Side-chain changes in a minibinder against ribonuclease HII

The starting design is a 68-residue minibinder that lays two helices and a long loop against ribonuclease HII from Cyanobacteriota. All structures and outcomes here are computed predictions, with no measurements behind them.

Target: MELVAGLDEVGRGAWFGPVVAAAVIMPLGGWHSGITDSKKLSPRRRRQLVEVVKREAIAWGIGVVDVAEIDRFNILQASLLAMERGLAGLGVVPHHCLVDGRDRLRWREVAPIPQTTIVGGDGLSMAIGAASIVAKVYRDDLIGAMASIYRGYDLENNKGYGTPKHRQGIAKLGLTDQHRRSFRLL

Starting design: MEERLERLFRNPYFQRLLEDWLEMKERAERNGRPFDPSRGGAPFPRGVLSAETKARLMEETAERLAAQ

Predicted structure:
């Protein structure tokens, strides 16, 4: 049985928190007609679909690259590294990787696997679309949990992105250890 | 610190992350594959939780799920 993993990341543009990526191996000839770009889905629909994906996937994995690593590397390298960590989280080795975007994985932490980059792949590949959903739900849950600890930045709503309320929080309270200091935040 | 941990542990978003992380760990173990929580595979922000605390929370979560 040929195992093909779809890979996508979320949180690249956020001011706060890690970048998260997912790897998903879907069954060949499989279902689902709702799997698409996670950004086009309502939060409720995305939550419903993530449970379907996790139930039906052969395997799925999550990769996280934290703020310190983002600041040390850069956001492009952090995004690619998160996808490698998603591959490691699968618990199996796929025969091929479909990578959302234009940039190839650098194989910093995972032994090389044949890969194909697909610009806009989350709208073109069910495996990448599934990865988009898994990563988005995971990161949203992570930021939601962190919001109970890092209060005053409206993180429940902005998911770490630079909204007016997030900016107001920074002006009032300053930066936290989870703010990306390498980014231009103000 | 202990108050922050109690608040985090009771957070339903955090509980879902722990369950996901445990599933990944268990799948890797079933397949004889390495699983390294220190490489960002765990859902915890650095600076909030130590490696020891993360390990303890995972053990407690696994015990809770096994008791269901």
């Amino acid at each position: 049985m040929e195992l093909v993993a779809g890979l996508d990341e979320v949180g690249r543009g956020a001011w706060f928190g890690p970048v998260v990526a997912a790897a998903v191996i879907m069954p060949l000839g499989g279902w689902h007609s709702g799997i698409t770009d996670s950004k086009k889905l309502s939060p409720r629909r995305r939550r419903q679909l993530v449970e379907v994906v996790k139930r039906e996937a052969i395997a799925w994995g999550i990769g996280v690259v934290d703020v310190a690593e983002i600041d040390r590397f850069n956001i492009l390298q952090a995004s690619l590294l998160a996808m490698e960590r998603g591959l490691a989280g699968l618990g199996v080795v796929p025969h091929h990787c479909l990578v959302d975007g234009r940039d190839r994985l650098r194989w910093r932490e995972v032994a090389p696997i044949p890969q194909t980059t697909i610009v806009g792949g989350d709208g073109l590949s069910m495996a990448i679309g599934a990865a988009s959903i898994v990563a988005k739900v995971y990161r949203d849950d992570l930021i939601g949990a962190m919001a109970s600890i890092y209060r005053g930045y409206d993180l429940e709503n902005n998911k770490g992105y630079g909204t007016p309320k997030h900016r107001q929080g920074i002006a009032k309270l300053g930066l936290t250890d989870q703010h990306r200091r390498s980014f231009r935040l103000l | 610190m202990e108050e922050r941990l109690e608040r985090l542990f009771r957070n339903p978003y955090f509980q879902r992350l722990l369950e996901d992380w445990l599933e990944m760990k268990e799948r890797a173990e079933r397949n004889g594959r390495p699983f390294d929580p220190s490489r960002g595979g765990a859902p915890f922000p650095r600076g909030v939780l130590s490696a020891e605390t993360k390990a303890r929370l995972m053990e407690e979560t696994a015990e809770r799920l096994a008791a269901q």

The binder's first helix touches target Ile149. Its second runs from the target helix bearing Tyr138, Asp141 and Leu142 to the strand bearing Trp60, and its loop reaches target Asp66 and Glu69. Each variant is built on the baseline, the best design so far, and compared with it. Changed residues are always the binder's.

What consequence do tyrosine in place of Leu8 and phenylalanine in place of Arg46 have for binding?

Prediction: Binding is about unchanged. Tyr8 keeps target Ile149 and adds Ala145 and Met146, while Phe46 gives up salt bridges to target Asp66 and Glu69. Gain and loss may cancel, and neither change is kept.

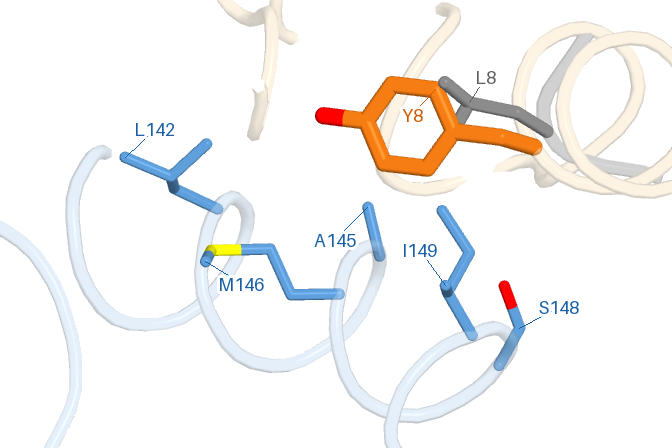
Tyrosine in place of Leu8 near target Ala145, Met146 and Ile149, with the old side chain gray, the new one orange and target residues blue. Throughout, dashed lines are the polar contacts of just the one model drawn; the description keeps to bonds found in a majority of the models.

Would glutamate in place of Asn11 and tyrosine in place of Leu17 disrupt binding?

Prediction: Yes, severely. Asn11 hydrogen-bonds to target Ser148, and Leu17 rests against target Tyr138, Asp141 and Leu142. The variant cannot be placed reliably, so there are no new contacts to explain the loss.

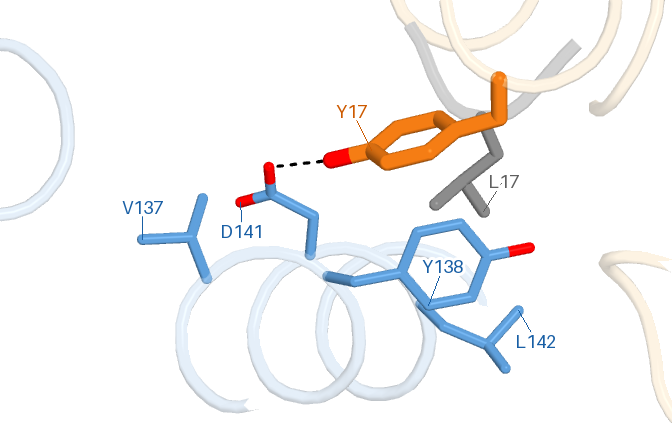
Tyrosine in place of Leu17 near target Tyr138, Asp141 and Leu142.

Would a variant with tyrosine in place of Leu8 and methionine in place of Glu23 bind more weakly than the baseline, or more strongly?

Prediction: Probably neither. Tyr8 adds target Ala145, and Met23 lies against target Trp60 as the glutamate does, while binder Asn11 and Arg39 lose hydrogen bonds. The starting design remains the baseline.

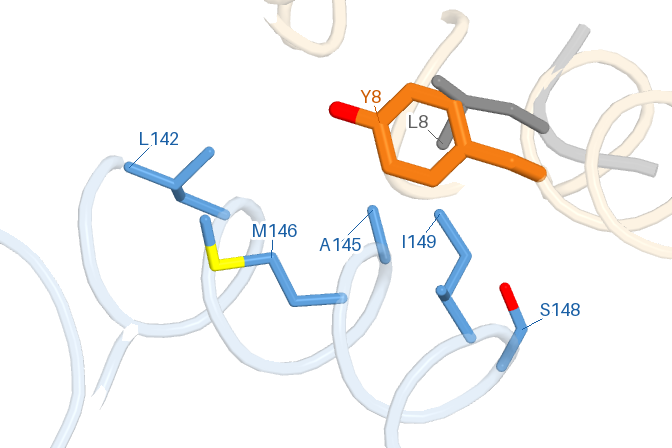
Tyrosine in place of Leu8 near target Ala145 and Ile149.

Do asparagine in place of Tyr13 and tyrosine in place of Asp36 tend to improve or spoil binding?

Prediction: They tend to improve it, and both enter the baseline. The smaller Asn13 keeps target Asp141 and Ala145 but leaves Gly144, and position 36 has no steady contact before or after. Elsewhere, binder Trp21 gains packing and a hydrogen bond with target Tyr138. The second helix may settle better, though neither change can be credited alone.

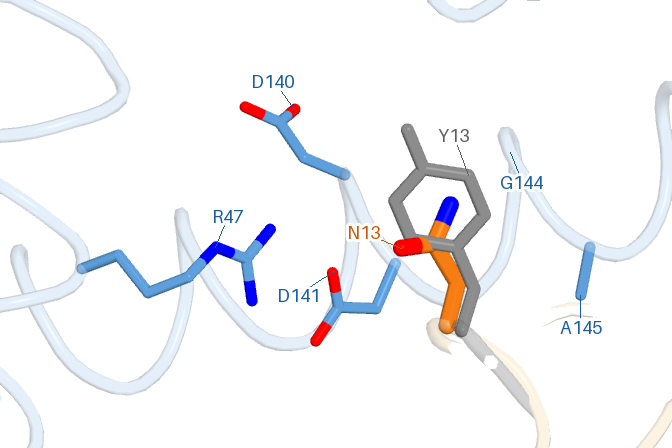
Asparagine in place of Tyr13 near target Asp141, Gly144 and Ala145.

What are arginine in place of Glu19 and tyrosine in place of Ser38 likely to do to binding?

Prediction: Likely nothing. Neither position holds a steady contact with the target in either design, and the baseline stands.

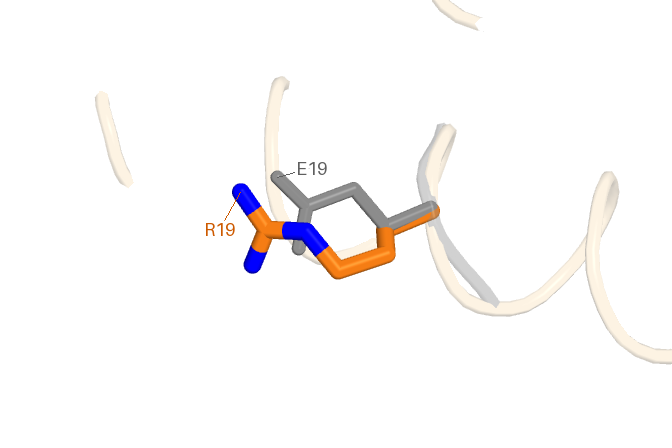
Arginine in place of Glu19, with no target residue near enough to draw.

Would tryptophan in place of Asn11 and leucine in place of Asn13 hurt the binder's grip?

Prediction: Yes, they would weaken it. Trp11 leans on target Ser148, which the asparagine only grazes, and Leu13 adds target Gly144. However, binder Leu8 loses target Ala145 and binder Arg16 loses target Arg47, so the added bulk may unseat its neighbors.

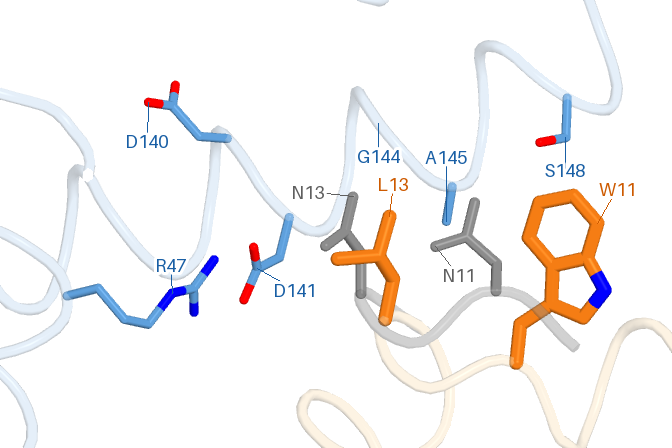
Tryptophan in place of Asn11 and leucine in place of Asn13 near target Asp141, Gly144 and Ser148.

What happens to binding with tyrosine in place of both Asn11 and Leu17?

Prediction: It becomes far weaker. Tyr11 meets target Ala145, but Tyr17 loses target Leu142, the binder shifts, and its Arg16 loses a salt bridge to target Asp141. Both variants with Tyr17 fare very badly, suggesting that the ring fits poorly, though both also alter position 11.

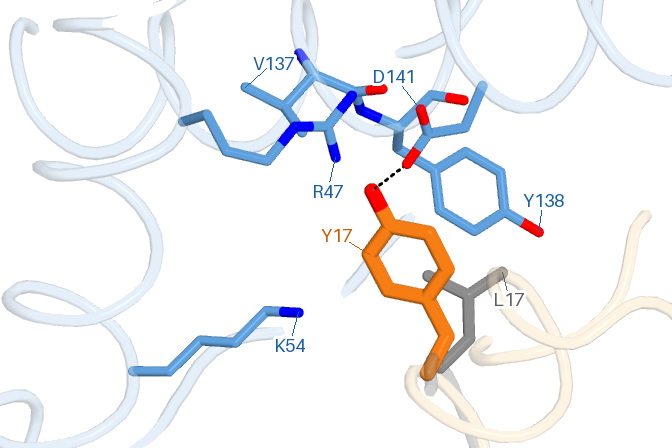
Tyrosine in place of Leu17 near target Tyr138 and Asp141, with the old binder overlaid on the new pose.

Would tyrosine in place of Asn13 and leucine in place of Arg33 disrupt binding?

Prediction: Yes, binding weakens. Tyr13 trades target Ala145 for Arg47, and Leu33 extends from target Gly91 to Val92 and Val93. These contacts do not explain the decline, although it agrees with the earlier gain when Tyr13 is replaced.

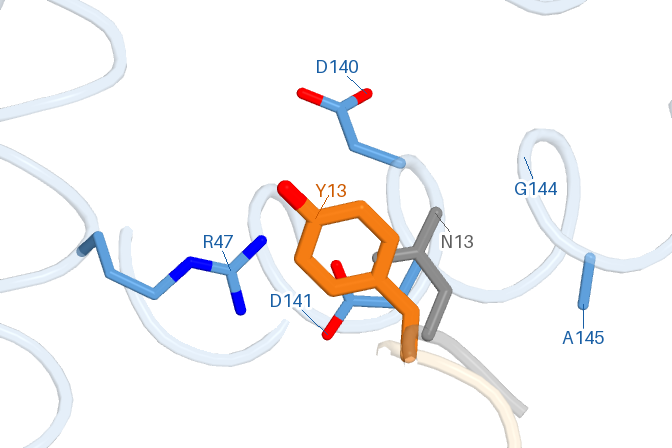
Tyrosine in place of Asn13 near target Arg47, Asp141 and Ala145.

Would histidine in place of Asn13 and tyrosine in place of Met24 make binding weaker or stronger?

Prediction: Weaker, most likely. His13 gains a hydrogen bond to target Asp141, but Tyr24 loses methionine's contacts with target Trp60 and Ile62, and binder Asp20 comes off target Trp60 and Tyr138. A flexible chain may follow this hydrophobic surface better than a rigid ring.

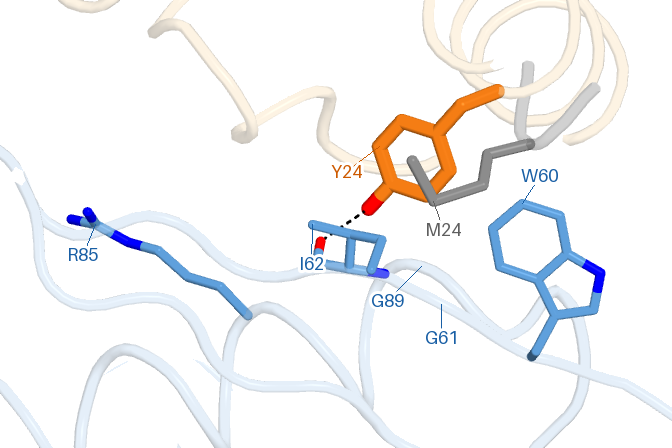
Tyrosine in place of Met24 near target Trp60, Gly61, Ile62 and Gly89.

Do arginine in place of Lys25 and alanine in place of Val48 tend to improve or spoil binding?

Prediction: They tend to spoil it. Position 25 has no steady contact either way, and Ala48 loses valine's light touch on target Ile149, Tyr150 and Gln178. Binder Trp21, Arg39 and Phe44 also lose packing, so the cost may be indirect.

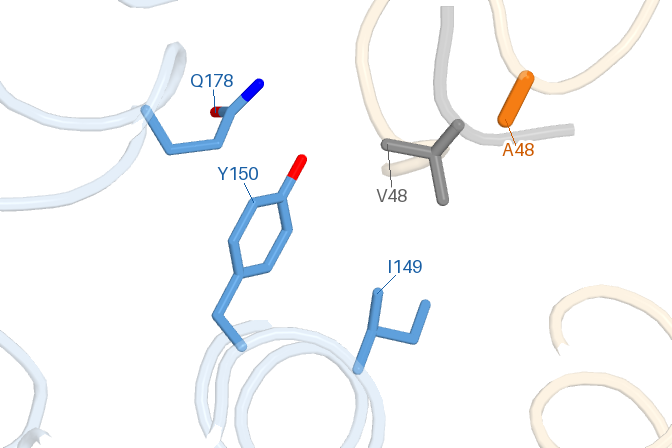
Alanine in place of Val48 near target Ile149, Tyr150 and Gln178.

What are glutamate in place of Arg7 and methionine in place of Leu17 likely to do to binding?

Prediction: Likely diminish it. Glu7 turns a like-charge pairing with target Arg151 into a salt bridge, but gives up a hydrogen bond to the backbone of target Ser148. Met17 keeps leucine's partners. The lost bond or methionine's extra flexibility may outweigh the better charge match.

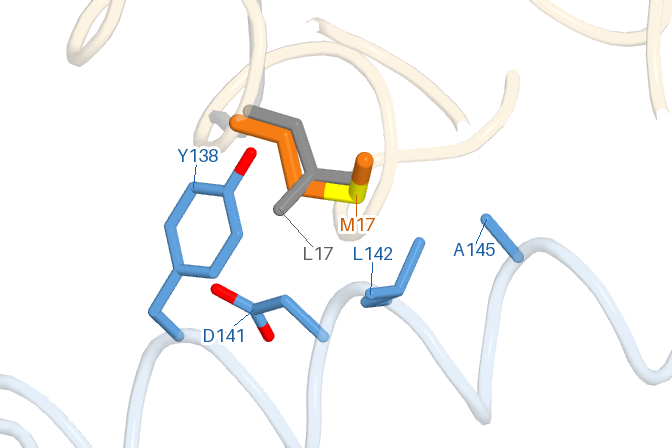
Methionine in place of Leu17 near target Tyr138, Asp141 and Leu142.

Would tyrosine in place of Arg27 and leucine in place of Arg39 hurt the binder's grip?

Prediction: Yes, greatly. Arg27 hydrogen-bonds to the target backbone at Trp60 and Leu90, whereas Tyr27 bonds at Ile58 instead. Leu39 loses arginine's salt bridge to target Glu109 and its contact with target Arg85. Either loss of polar anchoring could be responsible.

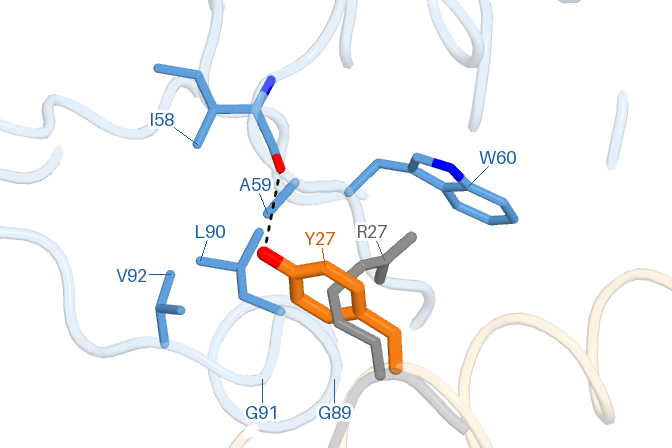
Tyrosine in place of Arg27 near target Ile58, Trp60 and Leu90.

What consequence do phenylalanine in place of Leu8 and arginine in place of Val48 have for binding?

Prediction: Binding becomes weaker. Phe8 reaches the same target residues as leucine, Ala145 and Ile149, while Arg48 only brushes target Tyr150. Binder Trp21 loses target Tyr138 and binder Phe44 loses target Leu142, perhaps because the larger side chains disturb the fit.

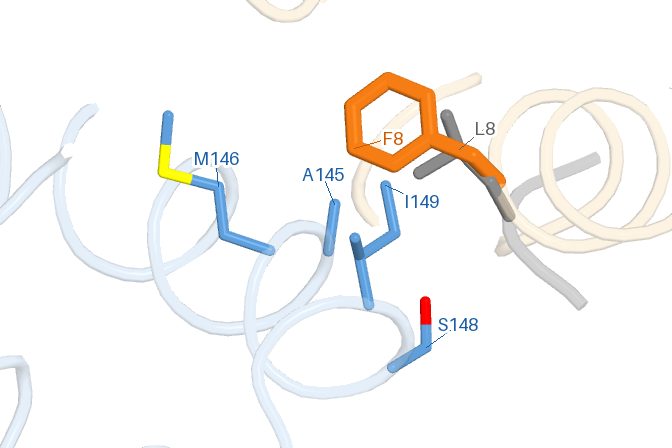
Phenylalanine in place of Leu8 near target Ala145 and Ile149.

Would leucine in place of Arg4 and tyrosine in place of Ser38 disrupt binding?

Prediction: No, they greatly enhance it, and both join the baseline. Leu4 sits against target Ile149, which the arginine hardly reaches. Tyr38 covers target Val64, Tyr138 and Leu142, where serine has no steady contact. Both plausibly bury hydrophobic surface. Yet Tyr38 brings no steady contact or gain when paired earlier with Arg19, so its role seems to depend on context.

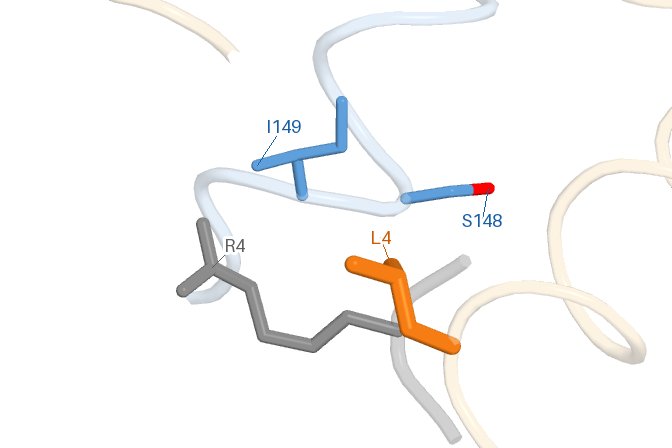
Leucine in place of Arg4 near target Ser148 and Ile149.

Would proline in place of Asp20 and methionine in place of Arg27 make binding weaker or stronger?

Prediction: Much weaker, most likely. Pro20 touches target Trp60, Ile62 and Tyr138 but forfeits the salt bridge to target Lys54, and Met27 cannot make arginine's hydrogen bond to the backbone of target Trp60. Proline may also strain the helix.

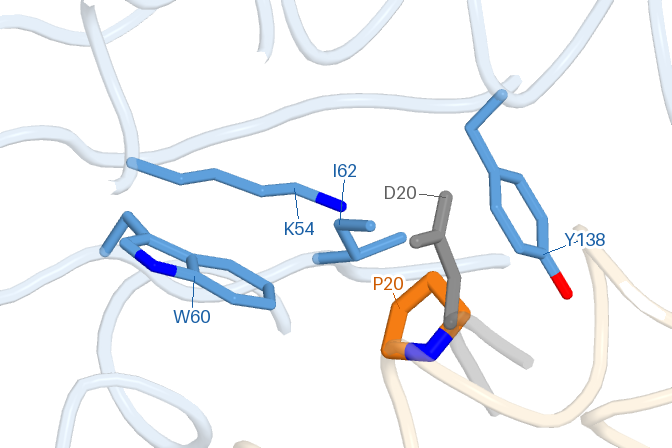
Proline in place of Asp20 near target Lys54, Trp60, Ile62 and Tyr138.

Do tyrosine in place of Arg16 and tryptophan in place of Met24 tend to improve or spoil binding?

Prediction: They tend to spoil it badly, and the binder sits differently. Tyr16 hydrogen-bonds to target Arg47 and Asp141 but loses the salt bridge to the latter. Trp24 leaves target Trp60, Ile62 and Tyr138 for Arg55, which again suggests that a large ring fits poorly here.

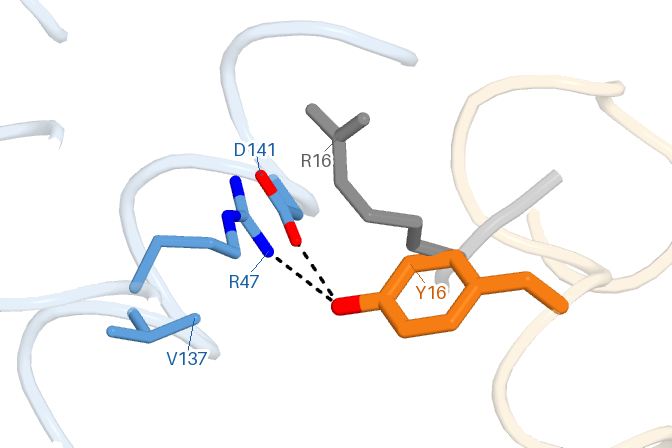
Tyrosine in place of Arg16 near target Arg47, Val137 and Asp141.

The best design overall carries leucine in place of Arg4, asparagine in place of Tyr13, and tyrosine in place of both Asp36 and Ser38. It is predicted to bind far better than the start, with a confidently modelled interface in which Tyr36 now rests on target Arg85 and Ala88.

Final design: MEELLERLFRNPNFQRLLEDWLEMKERAERNGRPFYPYRGGAPFPRGVLSAETKARLMEETAERLAAQ

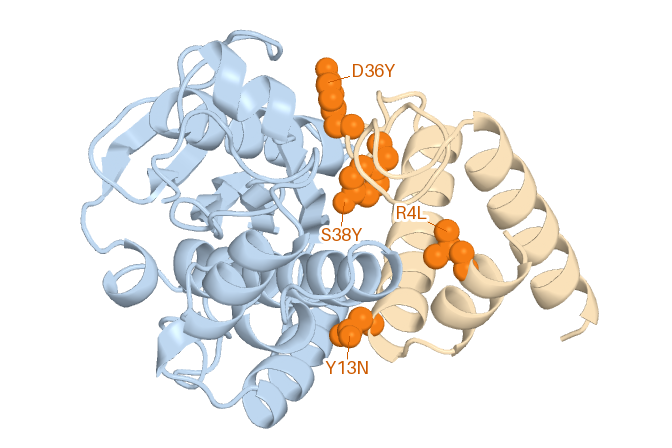
The final complex, with the target pale blue, the binder pale orange and side chains that differ from the start as orange spheres.

The predictions favor a binder that covers this target's hydrophobic surface with well-fitting side chains: Leu4 and Leu8 on target Ile149, Leu17 and Tyr38 on target Tyr138 and Leu142, and Met24 on target Trp60 and Ile62, supported by the binder's Tyr36, Phe44 and Val48. Around these they favor polar anchors: a small Asn13 and a positive Arg16 at target Asp141, a negative Asp20 at target Lys54, and Arg7 and Arg27 donating hydrogen bonds to the target backbone.

Since the changes come in pairs, single positions are judged by inference. With that caution, the predictions argue against aromatic rings at binder positions 17 and 24, bulky residues at 11 and 13, proline within the second helix, and trading the polar anchors for extra packing.